# A nanobody against a plasmid stabilization protein, mutation by mutation

A leucine jutted from a helix at the center of the site, offering a greasy surface to two loops of a nanobody. It belonged to the target, a plasmid stabilization protein from Rhodospirillales, shown here as what may be a single domain. Every structure and every verdict on binding below came from computation, not from experiment.

Target sequence: MKQLSAMPRADATRLLDRLEEIALAPEVQHPNVLPLVGTPGSFRVRQGDWRAVFSIEEGDVVVERVAHRREVYR

Starting nanobody: DVQLVESGGGLVQPGGSLRLSCAASGRTFSLFAMGWFRQAPGKEREFIGAIMPKYRVKYYALSEKGRFTISRDNSKNTLYLQMNSLRPEDTAVYYCAAQDSLGEFSAGGFDYWGQGTLVTVSS

A model of the two together, with the target as the first chain:
């Protein structure tokens, strides 16, 4: 979980607010949100320099990983 | 300025399920990011997962994904941990924790802790 703890606070707040927005209206098309290729039920979102992989479970967003654009997924 | 009390621990057989509760009192519950941790005998406290103040965004430690589910009910000021498919290695004291503002998802980032509830998984 060190990627979230390594984010500048403003970036982390923006990303989490974005994820909350997605969770509140999952049926609406959201900018920069795409299904993750090869992983059914998972999505990716880009917010500024950051990317998050998440899934939606019973209306909640479950964050699986977060990465800066200069890092590979881990 | 928040008090946390875990409950629901006990003895359960392997493969069983158990739901832990964490009752919060004091300051407004909905302002806190909440987390679950556990500590097995002789080991360091281990992060299980966290849920954000608005409860729609969650994060789990990779090893626990799929068996454990965190939820919160802000109307009851209560945090939950649903544990399924329990194994003997899940035996530990389970702690809930809260952080005042968005911070690190590690033990050092949480400001308030409950007393813990013991879960024993044994045949």
């Amino acid at each position: 979980m060190k990627q979230l703890s390594a984010m500048p606070r403003a970036d982390a707040t923006r990303l989490l607010d974005r994820l909350e927005e997605i969770a509140l209206a999952p049926e609406v098309q959201h900018p920069n949100v795409l299904p993750l290729v090869g992983t059914p039920g998972s999505f990716r979102v880009r917010q500024g320099d950051w990317r998050a992989v998440f899934s939606i479970e019973e209306g909640d967003v479950v964050v699986e990983r977060v990465a800066h654009r200069r890092e590979v997924y881990r | 300025d928040v008090q946390l009390v875990e409950s629901g621990g006990g003895l359960v057989q392997p493969g069983g399920s158990l739901r832990l509760s964490c009752a919060a009192s004091g300051r407004t519950f909905s302002l806190f990011a909440m987390g679950w941790f556990r500590q097995a005998p002789g080991k360091e406290r281990e992060f299980i997962g966290a849920i954000m103040p608005k409860y729609r965004v969650k994060y789990y430690a990779l090893s626990e994904k799929g068996r454990f589910t965190i939820s919160r009910d802000n109307s009851k000021n209560t945090l939950y941990l649903q544990m399924n498919s329990l194994r003997p290695e899940d035996t530990a004291v389970y702690y809930c924790a809260a952080q005042d503002s968005l911070g690190e998802f590690s033990a050092g980032g949480f400001d308030y802790w409950g007393q813990g509830t013991l879960v024993t998984v044994s045949s």

Residues are numbered sequentially along each chain, with no antibody numbering scheme. That leucine, target Leu16, met Met52 from the binder's CDR2 loop and Leu102 from its CDR3 loop. Nearby, the backbone of binder Arg56 and Lys58 paired with a target strand at Val61 and Val63.

Each mutant was made from the template, meaning the best design so far, and compared with it.

## Lys54 to Ser, Asp100 to Glu, Ser101 to Lys

The modelled interface improved greatly. In CDR2, Lys54 had only leaned on target Glu20, whereas serine hydrogen-bonded to it through both side chain and backbone and touched target Leu24. In CDR3, Lys101 added a backbone hydrogen bond to target Arg9, while position 100 stayed out of steady contact. The new bonds probably helped, though no mutation was tested alone. This mutant became the template.

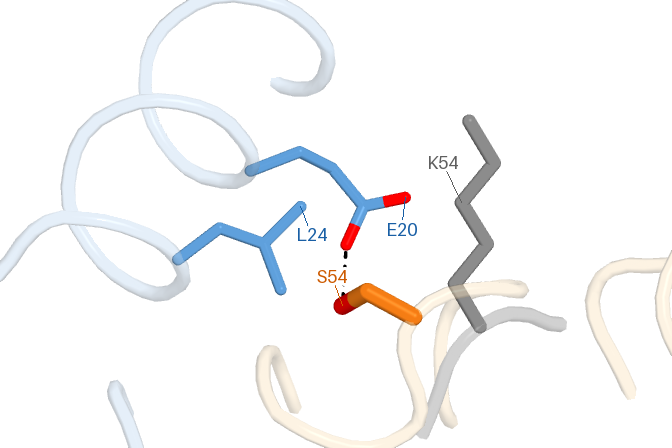
Lys54 to Ser beside target Glu20 and Leu24, with the old side chain gray, the new one orange and target residues blue. Each close-up shows one of several predicted models, with close polar atoms joined by dashes; the text goes by what most predictions agree on, which may be fewer bonds.

## Pro53 to Lys, Arg56 to Leu, Tyr59 to Ile

These CDR2 mutations had a strongly negative predicted effect and were dropped. Tyr59 had hydrogen-bonded to target Gln3, Leu4 and Ser5, but isoleucine, lacking a hydroxyl, offered only packing. Leu56 preserved the strand pairing, and Lys53 found no steady partner. Binder Ser54 also lost its backbone bond to target Glu20, so the cost may have been spread over several positions.

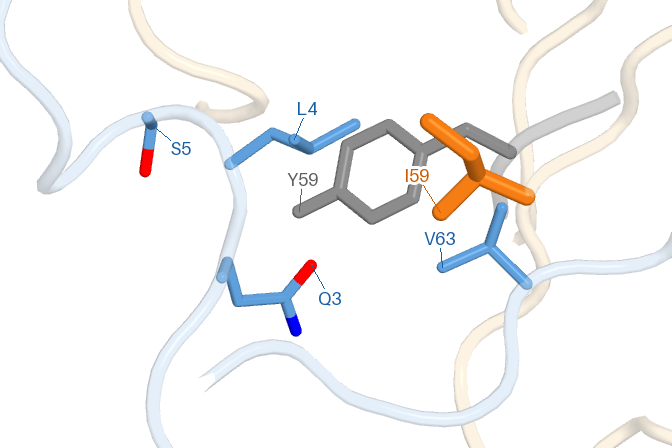
Tyr59 to Ile with target Gln3, Leu4, Ser5 and Val63.

## Met52 to Asn, Arg56 to Tyr, Gly103 to Gln, Glu104 to Gln

This mutant was predicted to destabilize the complex severely, so the template stood. Met52 had rested on target Leu16 and Glu20, Arg56 on target Ala23, and Glu104 on target Arg9. Gly103 had skimmed the helix, where glutamine may have lacked room. The mutant could not be placed reliably on the target, however, leaving the cause unknown.

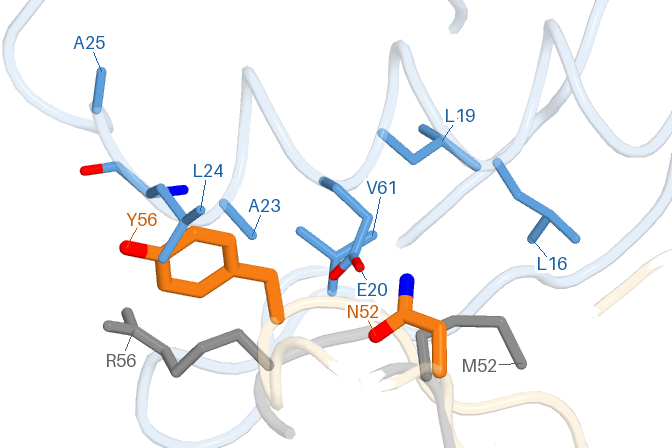
Arg56 to Tyr and Met52 to Asn, laid onto the template's pose near target Leu16, Glu20, Ala23 and Val61.

## Tyr55 to Gly

Removing this CDR2 ring had a positive predicted effect, and the mutation was carried forward. Both residues merely grazed target Asp60, and binder Leu102 even lost its packing on target Leu16, so the contacts did not explain the gain. Glycine can adopt backbone angles that strain other residues, which may have suited the loop.

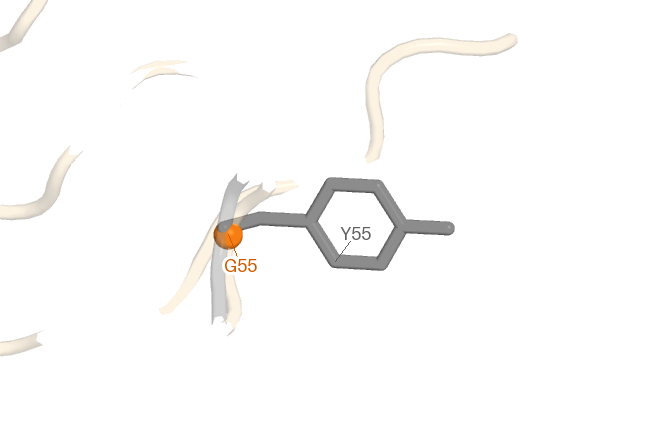
Tyr55 to Gly, with no target residue near enough to draw.

## Pro53 to His, Ser54 to Asn, Tyr59 to Phe, Lys101 to Asn

The modelled interface deteriorated sharply, and none of these mutations was kept. Asn54 gave up both hydrogen bonds to target Glu20, and Asn101 let go of target Arg9. Phe59 traded tyrosine's hydrogen bonds for hydrophobic contacts, while His53 stayed at the margin. Extra packing apparently could not compensate for polar contacts lost in both loops.

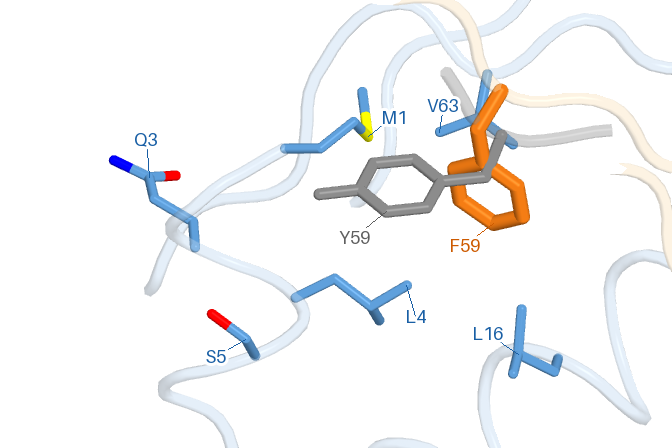
Tyr59 to Phe among target Met1, Gln3, Leu4, Ser5, Leu16 and Val63.

## Met52 to Phe, Ser54 to Lys, Gly103 to Glu

A large negative predicted effect left the template in place. Phe52 covered target Leu16 and Glu20 as methionine had, and Glu103 in CDR3 only brushed target Arg9. Lys54 lost serine's hydrogen bonds to target Glu20 and formed no salt bridge, despite the opposite charges. That loss plausibly contributed, as did binder Tyr59 releasing target Gln3 and Leu4.

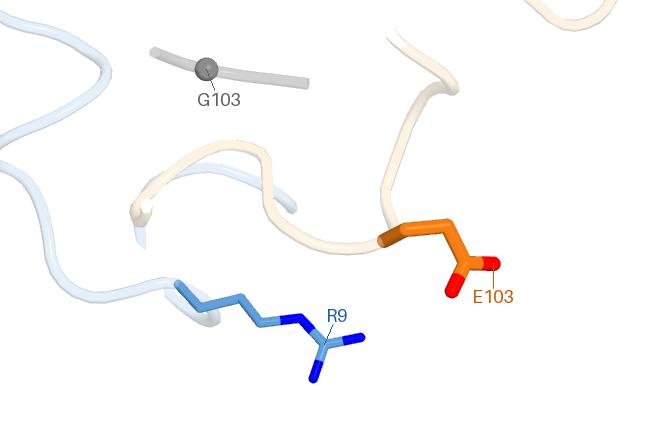
Gly103 to Glu near target Arg9, with the old binder laid onto the new pose.

## Met52 to Ser, Gln99 to Gly, Leu102 to Gly, Glu104 to Phe

Together these were predicted to stabilize the complex, and all four entered the template. The binder shifted its pose. Ser52 still touched target Leu16 and added a hydrogen bond to target Glu20. Where Glu104 had lain against target Arg9, Phe104 settled on target Leu16, a natural partner for a hydrophobic ring. Gly102 kept a backbone bond to target Thr13 but lost the one to Arg9, and Gly99 made no lasting contact.

Binder Val57 and Lys101 also reached target Leu16. Smaller side chains may have let the loops resettle around that leucine, but the credit belonged to the whole set.

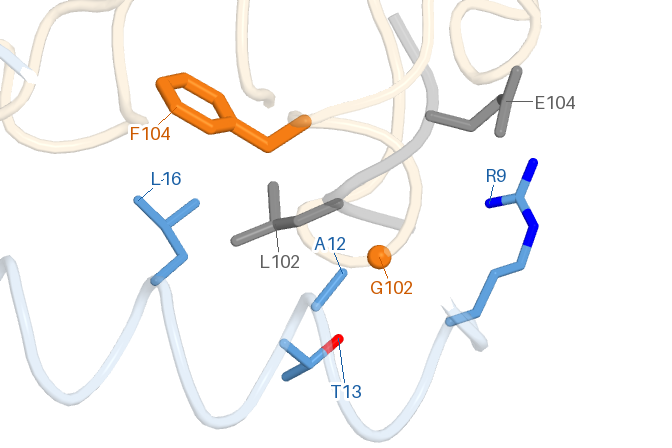
Leu102 to Gly and Glu104 to Phe by target Arg9, Ala12, Thr13 and Leu16, with the old binder laid onto the new pose.

## Ser54 to Ile, Tyr59 to Phe, Gly108 to Ala

The predicted effect was roughly neutral, and the template stayed. Ile54 lost the side-chain hydrogen bond to target Glu20 but kept the backbone one and packed against target Glu20 and Leu24, perhaps an even trade. Tyr59 had no hydrogen bonds to the target left to lose in this pose, and phenylalanine retained its contact with target Val63. Ala108 in CDR3 had no steady partner.

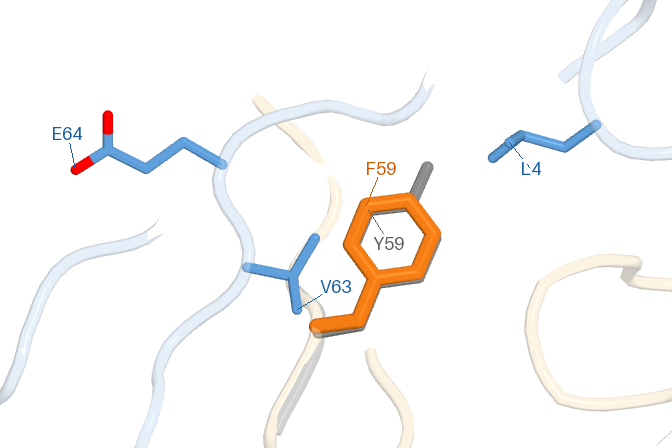
Tyr59 to Phe with target Leu4, Val63 and Glu64.

## Ser52 to Met, Ser54 to Lys, Gly55 to Tyr

With these starting residues restored in CDR2, the modelled interface deteriorated, and the mutant was set aside. Met52 still reached target Leu16, but all the hydrogen bonds from the two serines to target Glu20 vanished. Tyr55 lay against that glutamate instead, probably a poor substitute for donors around a carboxylate.

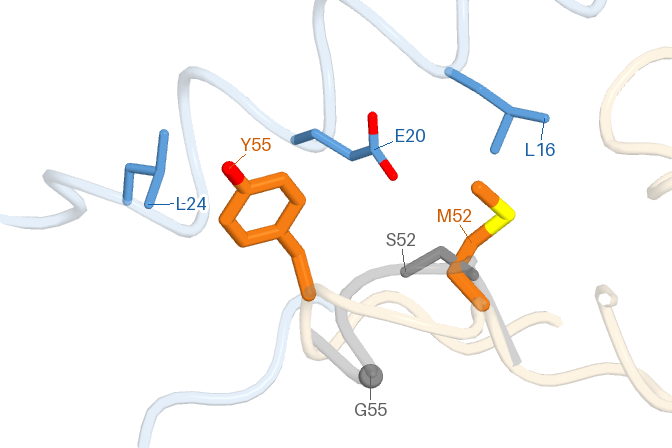
Ser52 to Met and Gly55 to Tyr near target Leu16, Glu20 and Leu24.

## Gly102 to Tyr

This CDR3 mutation left the modelled interface about as good as before and was not adopted. Tyrosine exchanged glycine's backbone bond to target Thr13 for a hydrogen bond and packing with target Arg9. The position evidently had room for a ring, and the gains and losses seemed to cancel.

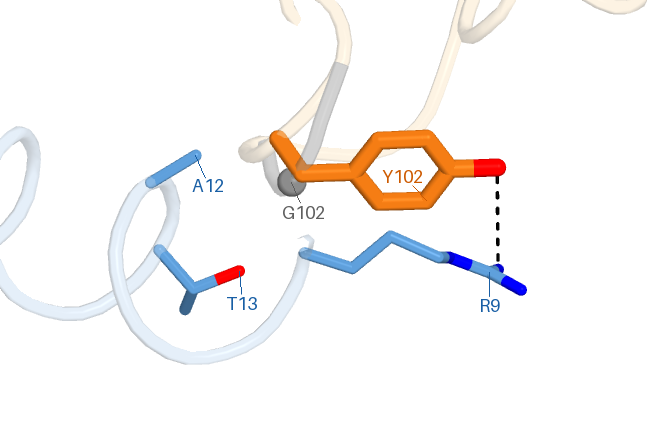
Gly102 to Tyr beside target Arg9, Ala12 and Thr13.

## Ser52 to Gly, Val57 to Ala, Phe105 to Arg, Gly109 to Lys

The predicted effect was severely negative, and the mutant, which had no trustworthy pose, was discarded. In the template, Val57 had nestled among target Leu16, Leu19, Glu20 and Val61, and Phe105 among target Met7, Ala12, Leu15 and Val66. Shrinking one and charging the other probably disrupted both patches. Gly52 also removed a donor for target Glu20, and Lys109 may have repelled the nearby target Arg9.

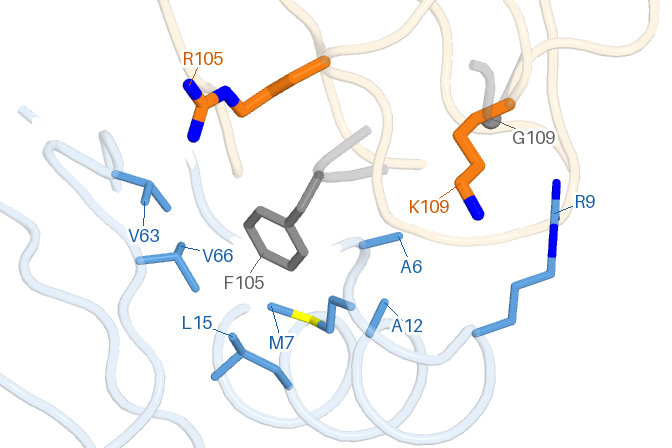
Phe105 to Arg and Gly109 to Lys, laid onto the template's pose near target Met7, Arg9, Ala12, Leu15 and Val66.

## Arg56 to Lys, Val57 to Ile, Lys101 to Asp, Gly102 to Phe

This combination was predicted to destabilize the complex greatly and went no further. Lys101 had stretched across target Thr13 and Leu16 to a salt bridge with target Asp17. Aspartate, short and of the same charge as that partner, made none of those contacts, a likely part of the cost. Phe102 lost the backbone bond to target Thr13. In CDR2, Ile57 kept valine's partners, while Lys56 no longer reached target Leu24.

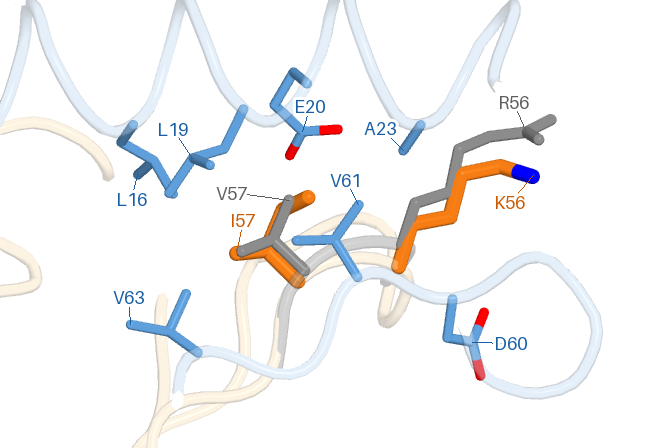
Val57 to Ile and Arg56 to Lys with target Leu16, Leu19, Glu20, Ala23 and Val61.

## Arg56 to Lys, Val57 to Ile, Lys58 to Arg, Lys101 to Gly

The modelled interface deteriorated, so the template was retained. Arg58 preserved the strand pairing and formed salt bridges with target Glu57 as well as Asp60. Gly101 gained a backbone bond to target Arg9 but gave up lysine's packing and its bridge to target Asp17. As in the previous mutant, binder Ser52 and Ser54 each lost a helix contact. New salt bridges apparently did not offset a looser fit on the helix.

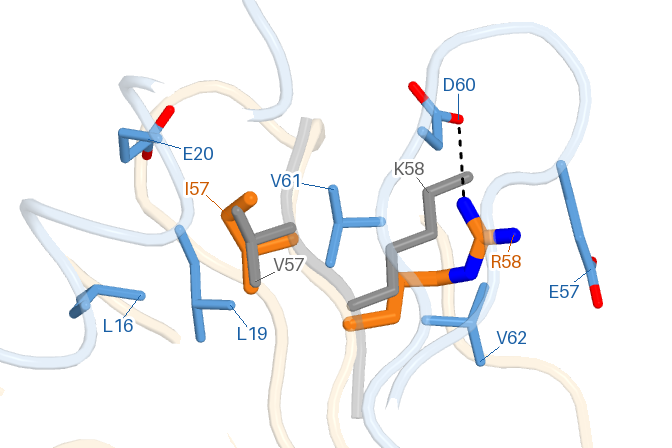
Val57 to Ile and Lys58 to Arg near target Leu16, Leu19, Glu57, Asp60 and Val61.

## Gly103 to Asp

Predicted stability hardly moved, and glycine stayed. It had only grazed target Arg9, whereas aspartate formed a salt bridge there, as did binder Glu100. Charged groups must shed water to pair, which may explain why these CDR3 contacts brought no clear benefit.

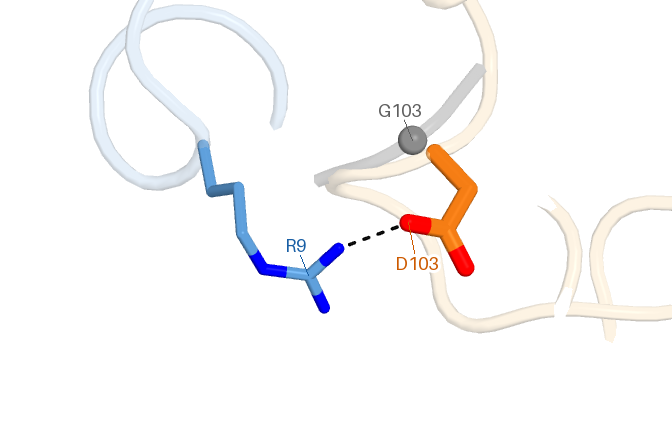
Gly103 to Asp beside target Arg9.

## Gly108 to Asp

The predicted effect was negligible, leaving the template unchanged. At this CDR3 position, a faint contact with target Arg9 became a backbone hydrogen bond. In this pose, additional bonds to that arginine seemed to be worth little.

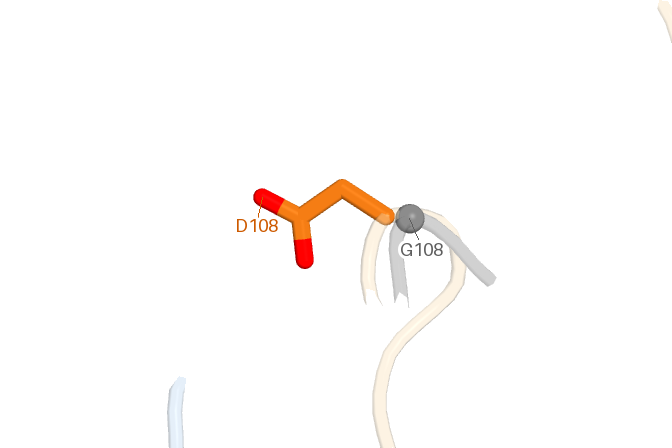
Gly108 to Asp, with no target residue within drawing range.

## Pro53 to Val

The modelled interface held about level, and proline was kept. Both residues sat at the fringe of target Glu20. Binder Ser52 slipped off target Leu16 and Ser54 lost its backbone bond to target Glu20, while framework Tyr60 gained a backbone bond to target Val63. Either the longer strand pairing compensated, or those two contacts mattered little.

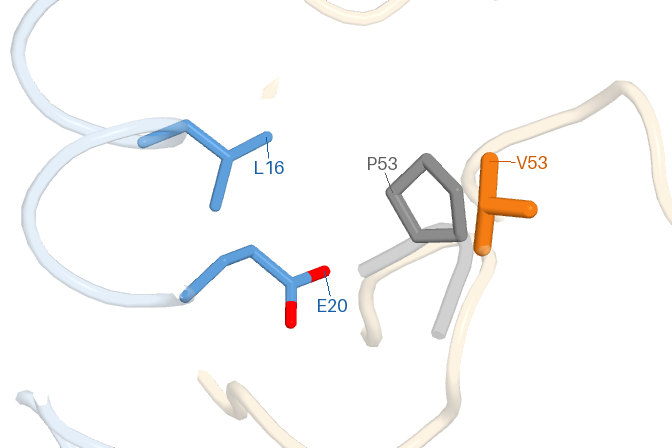
Pro53 to Val near target Leu16 and Glu20.

## Arg56 to Lys, Val57 to Ile, Phe104 to Glu

These mutations were predicted to destabilize the complex and were not kept. Glu104 still touched target Leu16, but put a charge where a hydrophobic ring had been. Ile57 held its contacts, Lys56 lost target Leu24, and binder Ser52 and Ser54 each lost a hydrogen bond to target Glu20. Every mutant pairing Lys56 with Ile57 fared poorly, so these conservative mutations may have shared the blame.

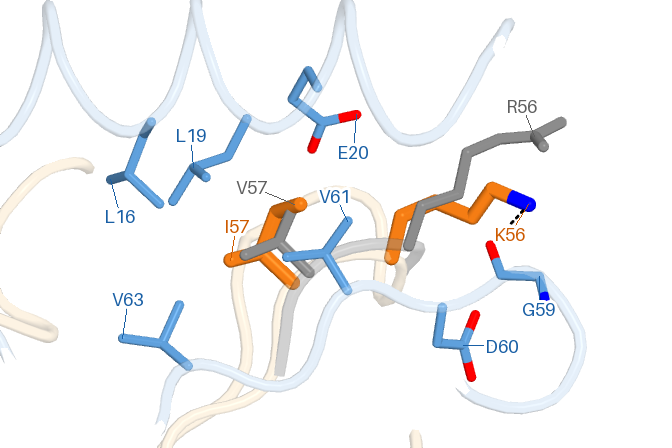
Val57 to Ile and Arg56 to Lys among target Leu16, Leu19, Glu20, Asp60 and Val61.

## The final design

The best design was the template completed by Met52 to Ser, Gln99 to Gly, Leu102 to Gly and Glu104 to Phe. It also carried Lys54 to Ser, Asp100 to Glu, Ser101 to Lys and Tyr55 to Gly. Its modelled interface was greatly improved over the start and was predicted with confidence.

Final sequence: DVQLVESGGGLVQPGGSLRLSCAASGRTFSLFAMGWFRQAPGKEREFIGAISPSGRVKYYALSEKGRFTISRDNSKNTLYLQMNSLRPEDTAVYYCAAGEKGGFFSAGGFDYWGQGTLVTVSS

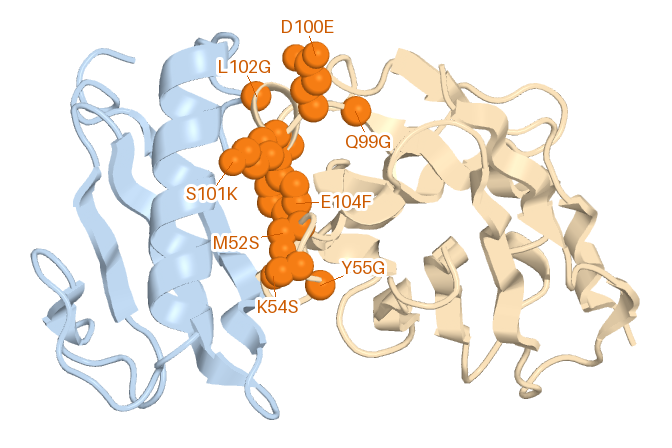
The final complex, with the target pale blue, the binder pale orange and side chains that differ from the start as orange spheres.

## What this target wants from a binder

The predictions favored hydrophobic side chains at the center: binder Val57 against target Leu16 and Leu19, Phe104 on target Leu16, and Phe105 among target Met7, Ala12, Leu15 and Val66. Alongside, binder Arg56 and Lys58 supplied backbone pairing with the target strand, and Lys58 a salt bridge to target Asp60.

Around that center, they favored small hydrogen-bond donors at binder positions 52 and 54 facing target Glu20, although one mutant tolerated isoleucine at 54. They also favored a long, positive side chain at 101 reaching target Asp17, and glycine at 55, the only gain traced to a single mutation.

Extra bonds to target Arg9 added little to the final template. The choices to avoid, all inferred from combined mutations, were lysine at 54, short side chains at 101, Lys56 together with Ile57, and charges in place of the rings at 104 and 105.